# Substitutions in a nanobody designed against a DUF86 domain-containing protein

Target, a DUF86 domain-containing protein from Bacteria candidate phyla: MRIDRDRLHLLHIRDAIAKIEEYVQDTTFDEFADQGRTYDAIMLQFIVIGEAINDLSSQFKEQHAAVPWHKPVGMRNQIAHGYFDVKPDIVWQTIQENVPELKKHIEGLV

Starting nanobody, numbered sequentially along the chain: QVQLQESGGGTVQPGGSLKLSCSAAPEFDLSDYDVGWFRQAPGQEREFVAGIIRYGDITYYADSVKGRFTISRDNAMNAVYLQMNSVKAEDTAVYYCAATSGGKVLHLPSNYDYWGQGTQVTVSS

This is the structural model for those sequences.
Amino acid sequence: MRIDRDRLHLLHIRDAIAKIEEYVQDTTFDEFADQGRTYDAIMLQFIVIGEAINDLSSQFKEQHAAVPWHKPVGMRNQIAHGYFDVKPDIVWQTIQENVPELKKHIEGLV
Amino acid sequence: QVQLQESGGGTVQPGGSLKLSCSAAPEFDLSDYDVGWFRQAPGQEREFVAGIIRYGDITYYADSVKGRFTISRDNAMNAVYLQMNSVKAEDTAVYYCAATSGGKVLHLPSNYDYWGQGTQVTVSS
Repeated sequence: MRIDRDRLHLLHIRDAIAKIEEYVQDTTFDEFADQGRTYDAIMLQFIVIGEAINDLSSQFKEQHAAVPWHKPVGMRNQIAHGYFDVKPDIVWQTIQENVPELKKHIEGLV
Repeated sequence: QVQLQESGGGTVQPGGSLKLSCSAAPEFDLSDYDVGWFRQAPGQEREFVAGIIRYGDITYYADSVKGRFTISRDNAMNAVYLQMNSVKAEDTAVYYCAATSGGKVLHLPSNYDYWGQGTQVTVSS
């Protein structure tokens, strides 16, 4: 019954990361860049991650300042403010370069 | 039979530099493959370091090495390199190169068809 609110948000982040990995696992860049169902599903998960990070308490984020909280929030903001201006190659780069480090940090906190 | 061979490993001091090479047998043309570098420290899972796609100039880096390591391709030498600068103790690991023709993300080991035997890099004072 008593779930720490910050822990609930961390679980949402973990689950969204897992969905990104599942959706991209067997997708080629060409399929991804067509901006179909897989692309939109992954973009939604970036929104979910950024929202969950924004819902974490300031105290929690200060206690865990080694986590790059600003990167996924920045991606969420780009998507929210200009979905069609976001380029598929930038999202593809983010999945490979930034998501794995966030995953490591989140798995260490849950 | 090993189709990929890593070389250039060794001991290096913190802050130093080392260049790893991934070369292939003559019948195995690396220019046709995406190539990734991975590393594994004892007791840890194999982790992505850097990747380069088959067209030769699009690269990806793990956050932990970005700005310090550079992956490059030399098609004339049938080789892919990992230049390691400003090395840290956490860079100590066995380094593997891997190749695939799949066009998928480069950071997942399961996407790679061919693997080298590995070369040890040790960062010590």

All structures and binding effects described here were computed, and however credible they seem, none was measured.

## Gly103→Ser, Lys104→Asp and Ser110→Thr

The first design altered three CDR3 residues of the starting nanobody, the initial parent sequence. Gly103 had formed a main-chain hydrogen bond with target Phe29, Lys104 had lain against target Asp26 and Thr28, forming a salt bridge with the aspartate, and Ser110 had grazed target Gln25. Predicted affinity decreased sharply. No reliable complex was obtained. Repulsion between the new aspartate and target Asp26 may have contributed, although its effect was not isolated.

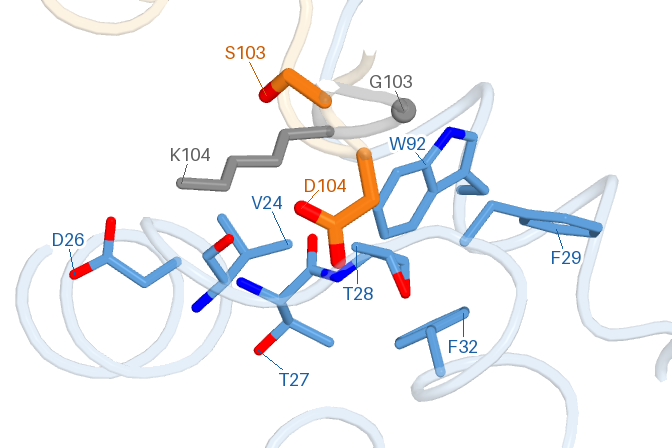
Lys104→Asp and Gly103→Ser overlaid on the parent pose near target Asp26, Thr28 and Phe29, with old side chains gray, new ones orange and target residues blue. Here and below, any dashes link polar atoms that lie close in one sampled model; some don't hold up in repeat predictions, and the text doesn't count them.

## Gly103→Asn, Leu108→Trp and Ser110→Glu

Alongside new substitutions at Gly103 and Ser110, this design replaced Leu108, which had rested on target Gln25. By the model, it was far less likely to bind. Its placement was uncertain, and either the added bulk or a new negative charge near the target's acidic loop could have been responsible.

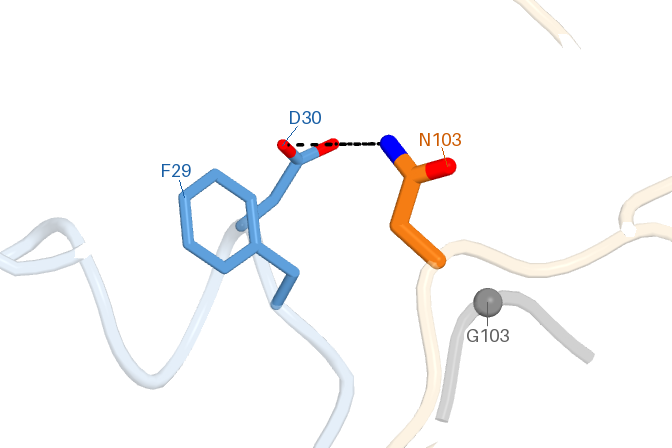
Gly103→Asn with target Phe29 and Asp30.

## His107→Tyr

His107 in CDR3 had sat against target Ile95, Gln96 and Pro100. Predicted affinity increased with tyrosine, and this design became the parent sequence. Tyr107 touched the same three residues, while the salt bridge from binder Lys104 to target Asp26 was lost. The larger ring probably covered this mostly nonpolar helical patch better.

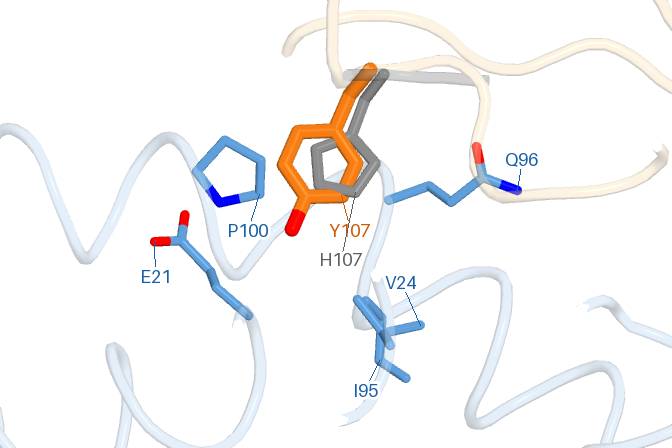
His107→Tyr with target Glu21, Ile95, Gln96 and Pro100.

## Tyr55→Lys and Ser110→Asn

Neither Tyr55 in CDR2 nor Ser110 had a persistent target contact in the parent sequence. The pair of substitutions was expected to enhance affinity, and both were carried forward.

Lys55 made no steady contact, and Asn110 only brushed target Gln25 and Asp26. Elsewhere, binder Lys104 recovered its salt bridge, and Tyr107 gained packing and a hydrogen bond with target Glu21. Binder Tyr60, Tyr61 and Asp63 lost contacts with target Gln93, Glu97 and Lys71, respectively. This suggested a small shift in pose favoring CDR3, attributable to neither substitution alone.

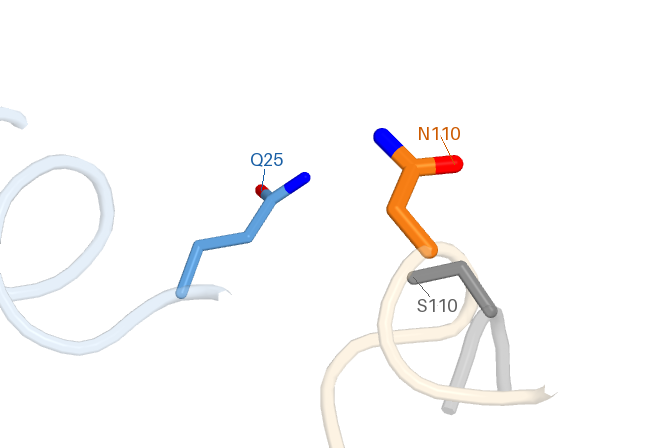
Ser110→Asn with target Gln25.

## Leu106→Val and Tyr107→Gln

The backbone of Leu106 had hydrogen-bonded to target Gln96, next to the Tyr107 ring on target Glu21, Ile95, Gln96 and Pro100. Replacing both caused a large decrease in predicted affinity. The model gave no dependable pose. Glutamine lacks the ring's flat packing surface, and β-branched valine might also have disturbed the loop backbone.

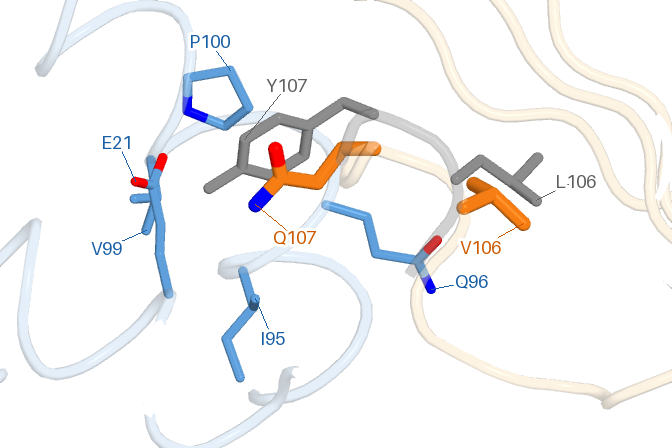
Tyr107→Gln and Leu106→Val with target Glu21, Ile95, Gln96 and Pro100.

## Tyr60→Lys, Lys104→Asp and Val105→Thr

Tyr60 in CDR2 had lain across target Gln96 and Glu97, Lys104 had paired with target Asp26, and Val105 had nestled among target Val24, Trp92, Ile95 and Gln96. This design was much less likely to bind, according to the model. It could not be positioned reliably. Removing a ring, reversing a charge and adding a hydroxyl to a hydrophobic site were all plausible causes.

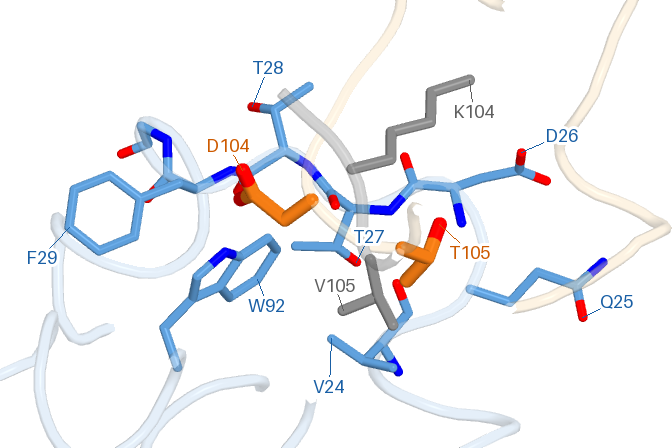
Lys104→Asp and Val105→Thr overlaid on the parent pose near target Val24, Asp26 and Trp92.

## Val35→Ala, Gly102→Ala and Pro109→Glu

Val35 in CDR1 and Pro109 in CDR3 had no lasting target contacts, and Gly102 had only skimmed target Thr28. Predicted affinity increased, and the design became the new parent sequence. Ala102 still skimmed Thr28, Ala35 and Glu109 made no steady contacts, and binder Lys104 stopped packing on Thr28. The contacts did not explain the gain, though altered loop conformation was one possibility.

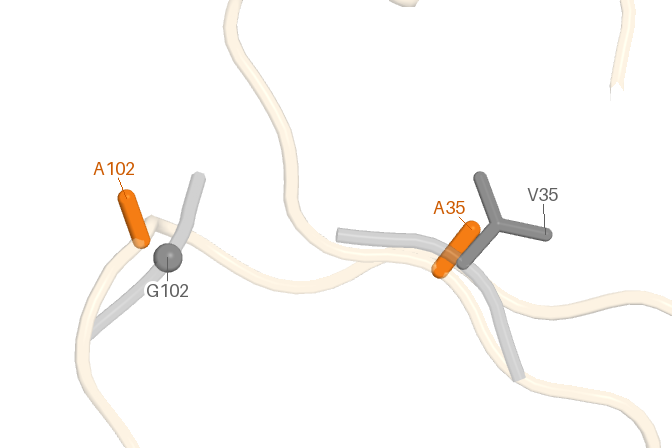
Gly102→Ala and Val35→Ala, with no target residue close enough to be drawn.

## Asp57→Gly, Tyr107→His and Asn110→Gly

Asp57 in CDR2 had made no steady contact, Tyr107 had reached from target Glu21 to Pro100, and Asn110 had lightly touched target Gln25. Together, the substitutions were expected to reduce affinity greatly.

His107 stayed on target Gln96 and Pro100 and hydrogen-bonded to the Ile95 backbone, but lost Glu21 and the packing on Ile95. Gly57 made no steady contact, and the Gly110 backbone bonded to target Gln25. The new hydrogen bonds apparently did not offset the lost tyrosine contacts or any flexibility added by the glycines.

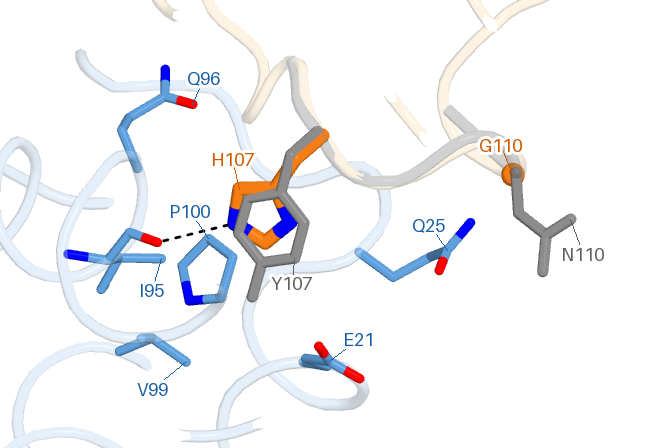
Tyr107→His and Asn110→Gly with target Glu21, Gln25, Ile95, Gln96 and Pro100.

## Gly103→Glu

Gly103, whose backbone had bonded to that of target Phe29, was now replaced alone. By the model, binding became less likely. Glu103 kept the bond and added packing on Phe29, and binder Lys104 again touched target Thr28, so lost contacts did not account for the decrease. The loop may have needed glycine's conformational freedom, or nearby target aspartates may have repelled the carboxylate.

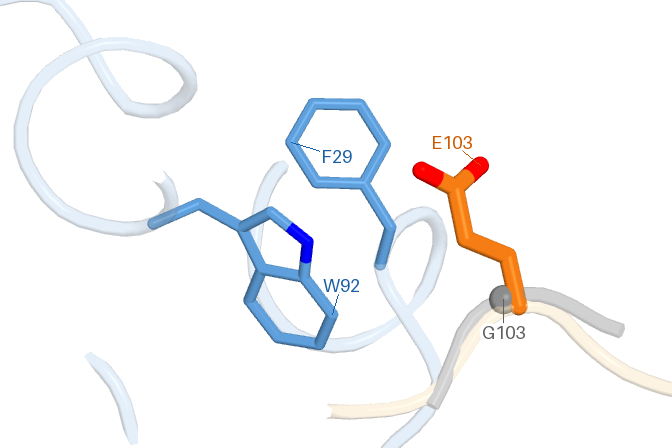
Gly103→Glu with target Phe29 and Trp92.

## Tyr60→Thr and Val105→Thr

Threonine replaced both Tyr60, which had covered target Gln96 and Glu97, and Val105, which had filled the site between target Val24, Trp92, Ile95 and Gln96. Predicted affinity decreased steeply. No credible pose emerged. Threonine resembles valine in shape, so any cost at position 105 probably came from polarity, but the missing ring at position 60 could also have explained the result.

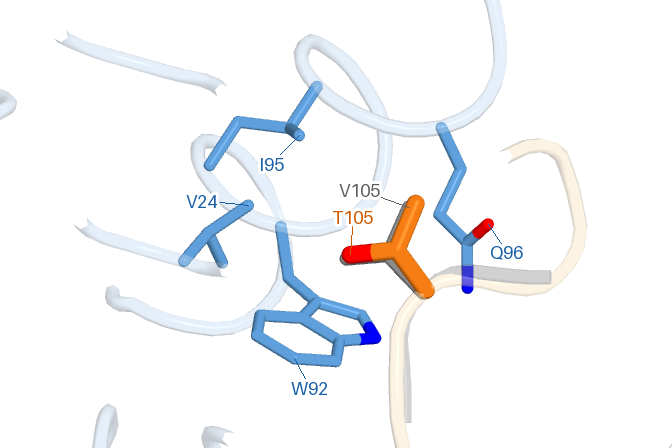
Val105→Thr overlaid on the parent pose near target Val24, Trp92, Ile95 and Gln96.

## Tyr60→Ser

This design changed only Tyr60, the ring against target Gln96 and Glu97. The substitution was expected to reduce affinity substantially. Ser60 hydrogen-bonded to Glu97 but no longer packed on either residue, and binder Val105 lost its contact with Gln96. An exposed hydrogen bond, competing with water, seemed a poor replacement for a fitted ring.

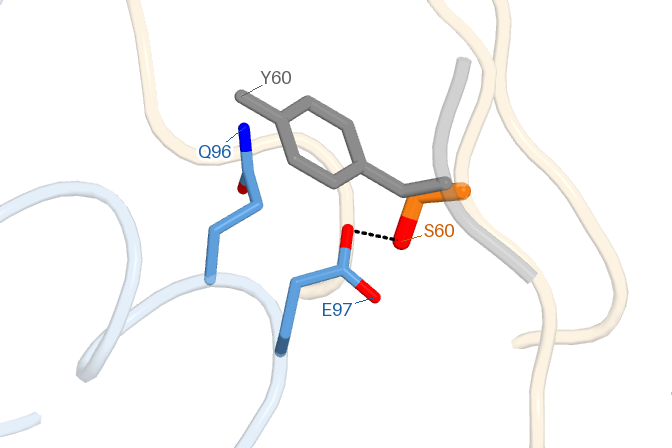
Tyr60→Ser with target Gln96 and Glu97.

## Leu108→Asp

In the parent sequence, Leu108 had leaned on target Glu21. Aspartate made the nanobody far less likely to bind, by the model. The complex was not confidently resolved. The substitution removed nonpolar surface and would have set one carboxylate beside another, which probably disfavored the parent pose.

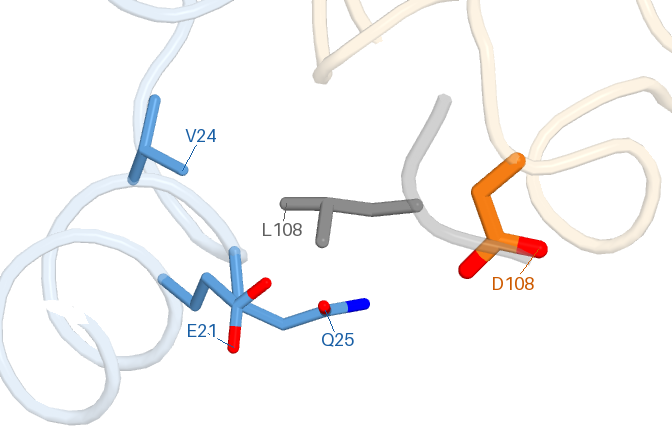
Leu108→Asp with target Glu21, Val24 and Gln25.

## Val105→Tyr

Val105 had been enclosed by target Val24, Trp92, Ile95 and Gln96. With tyrosine there, predicted affinity decreased markedly. No trustworthy pose remained, presumably because the ring was too large for the site. Taken with the threonine designs, this suggested a need for a side chain both compact and nonpolar.

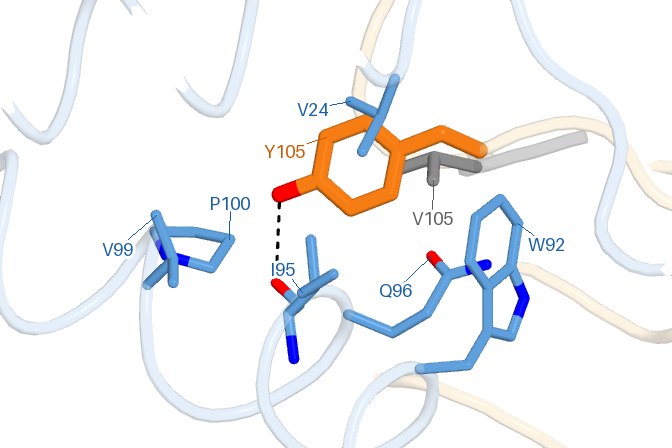
Val105→Tyr with target Val24, Trp92, Ile95 and Gln96.

## Tyr60→Trp

A larger aromatic residue replaced Tyr60 on target Gln96 and Glu97. A large reduction in affinity was expected. Trp60 touched both residues, but binder Val105 lost its contact with target Ile95. The indole may have nudged the helix away from CDR3. Since smaller side chains had also fared poorly, tyrosine's particular size and shape appeared to matter.

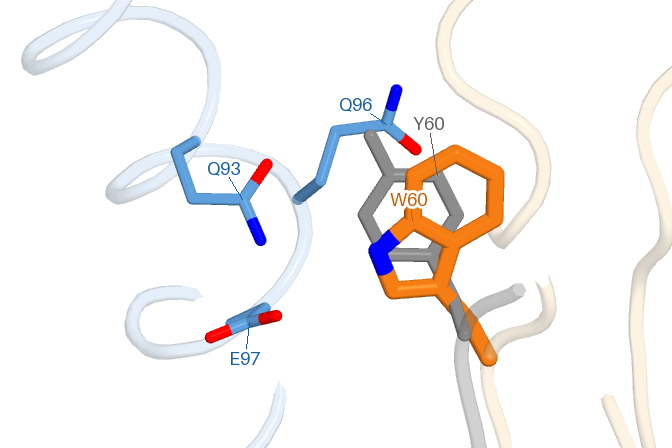
Tyr60→Trp with target Gln93, Gln96 and Glu97.

## Gly103→Thr, Leu106→Phe and Leu108→Ser

Gly103 and Leu106 had made backbone hydrogen bonds to target Phe29 and Gln96, respectively, and Leu108 had contacted target Glu21. The model rated this design much less likely to bind. It had no well-defined pose. The new side chains at 103 and 106 could have distorted the backbone, while serine offered less packing surface at 108, but these effects were inseparable.

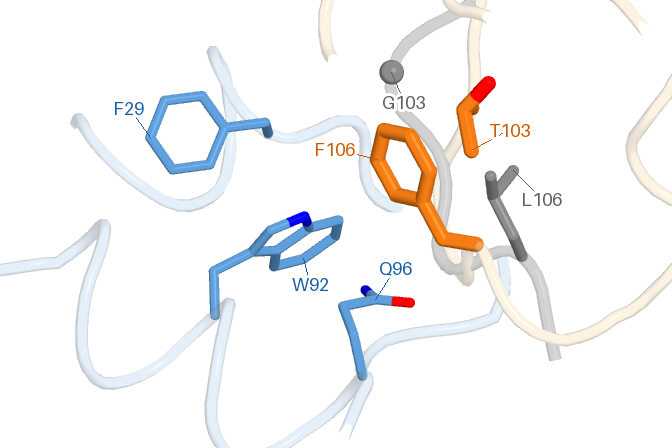
Gly103→Thr and Leu106→Phe with target Phe29, Trp92 and Gln96.

## Tyr107→His and Asn110→Ser

Both positions reverted to their starting residues. Tyr107 had bridged target Glu21 and the patch of Ile95, Gln96 and Pro100, whereas Asn110 had just reached target Gln25. Predicted affinity decreased.

Ser110 kept the faint contact. His107 again bonded to the Ile95 backbone and lay on Gln96 and Pro100 without reaching Glu21, consistent with the earlier advantage of tyrosine. The decrease was milder than when histidine accompanied Gly57 and Gly110, suggesting that one or both glycines had carried a cost.

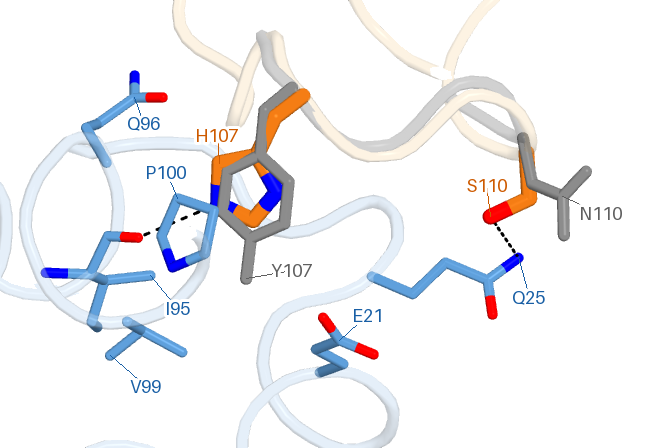
Tyr107→His and Asn110→Ser with target Glu21, Gln25, Ile95, Gln96 and Pro100.

## Tyr107→Asn and Asn110→Tyr

This design exchanged the residue spanning target Glu21 to Pro100 with the one at the margin of target Gln25. The swap was expected to reduce affinity severely. No convincing complex was predicted. Asparagine was probably too short and polar to replace the ring, although Tyr110 may also have interfered.

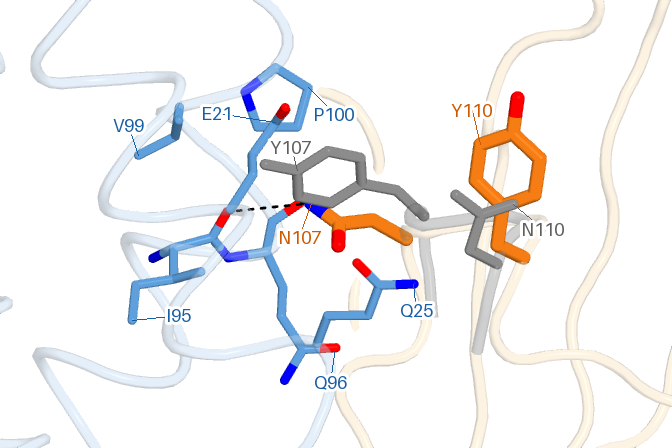
Tyr107→Asn and Asn110→Tyr with target Glu21, Gln25, Ile95, Gln96 and Pro100.

## Gly103→Tyr, Tyr107→Trp and Asn110→Tyr

Bulkier residues replaced Gly103 beside target Phe29, Tyr107 between target Glu21 and Pro100, and Asn110 near target Gln25. By the model, binding was far less likely. The pose was again unreliable. Crowding was a reasonable explanation, but the design did not show whether Trp107 alone would have been tolerated.

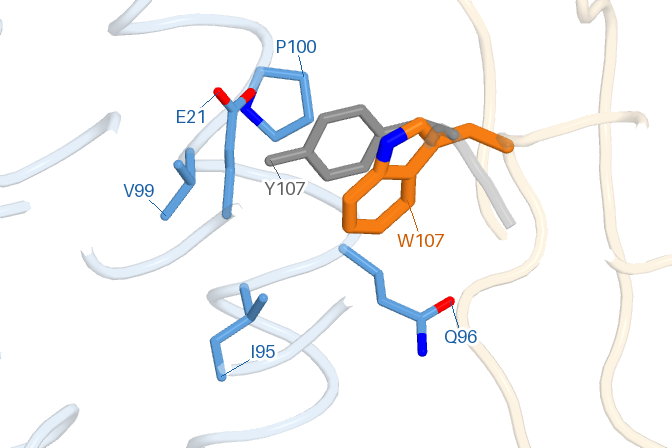
Tyr107→Trp with target Glu21, Ile95, Gln96 and Pro100.

## Final design and the preferences of the target

The best design carried Val35→Ala, Tyr55→Lys, Gly102→Ala, His107→Tyr, Pro109→Glu and Ser110→Asn. Its interface was modelled with confidence, and its predicted affinity was much higher than that of the starting nanobody.

Final sequence: QVQLQESGGGTVQPGGSLKLSCSAAPEFDLSDYDAGWFRQAPGQEREFVAGIIRKGDITYYADSVKGRFTISRDNAMNAVYLQMNSVKAEDTAVYYCAATSAGKVLYLENNYDYWGQGTQVTVSS

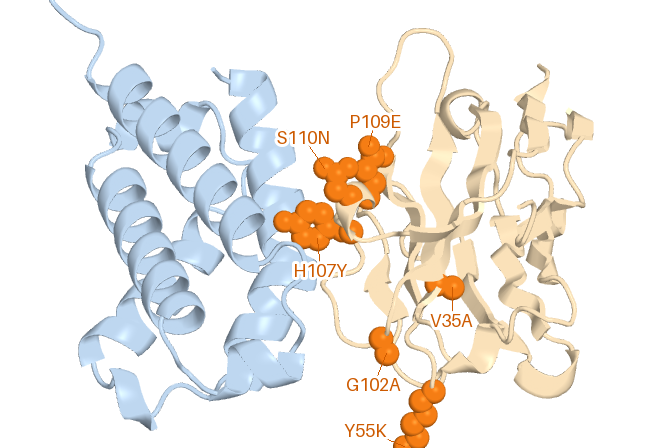
The final complex, with the target pale blue, the binder pale orange and side chains that differ from the start shown as orange spheres.

The predictions favored an interface carried by CDR3 residues 103 to 108 and by Tyr60 of CDR2. They favored compact, nonpolar valine at 105, against target Val24, Trp92, Ile95 and Gln96. Tyrosine was preferred at 107, where it covered target Ile95, Gln96 and Pro100 and hydrogen-bonded to Glu21, and at 60, across target Gln96 and Glu97. Leucine at 108 supplied packing on target Glu21.

Glycine at 103 and leucine at 106 provided backbone bonds to target Phe29 and Gln96, and lysine at 104 complemented target Asp26, although positions 104 and 106 were never varied alone. Binder Asn111 also bonded to the Asp26 backbone, while framework Asp63 remained close to the like-charged target Glu101, and neither was varied.

The predictions argued against acidic residues facing target Glu21 or Asp26, side chains at 103, bulk or polarity at 105, and smaller or larger replacements for Tyr60. Apart from Tyr107, the retained substitutions lay at positions with little or no target contact, so the model favored preserving the central contacts and varying their surroundings.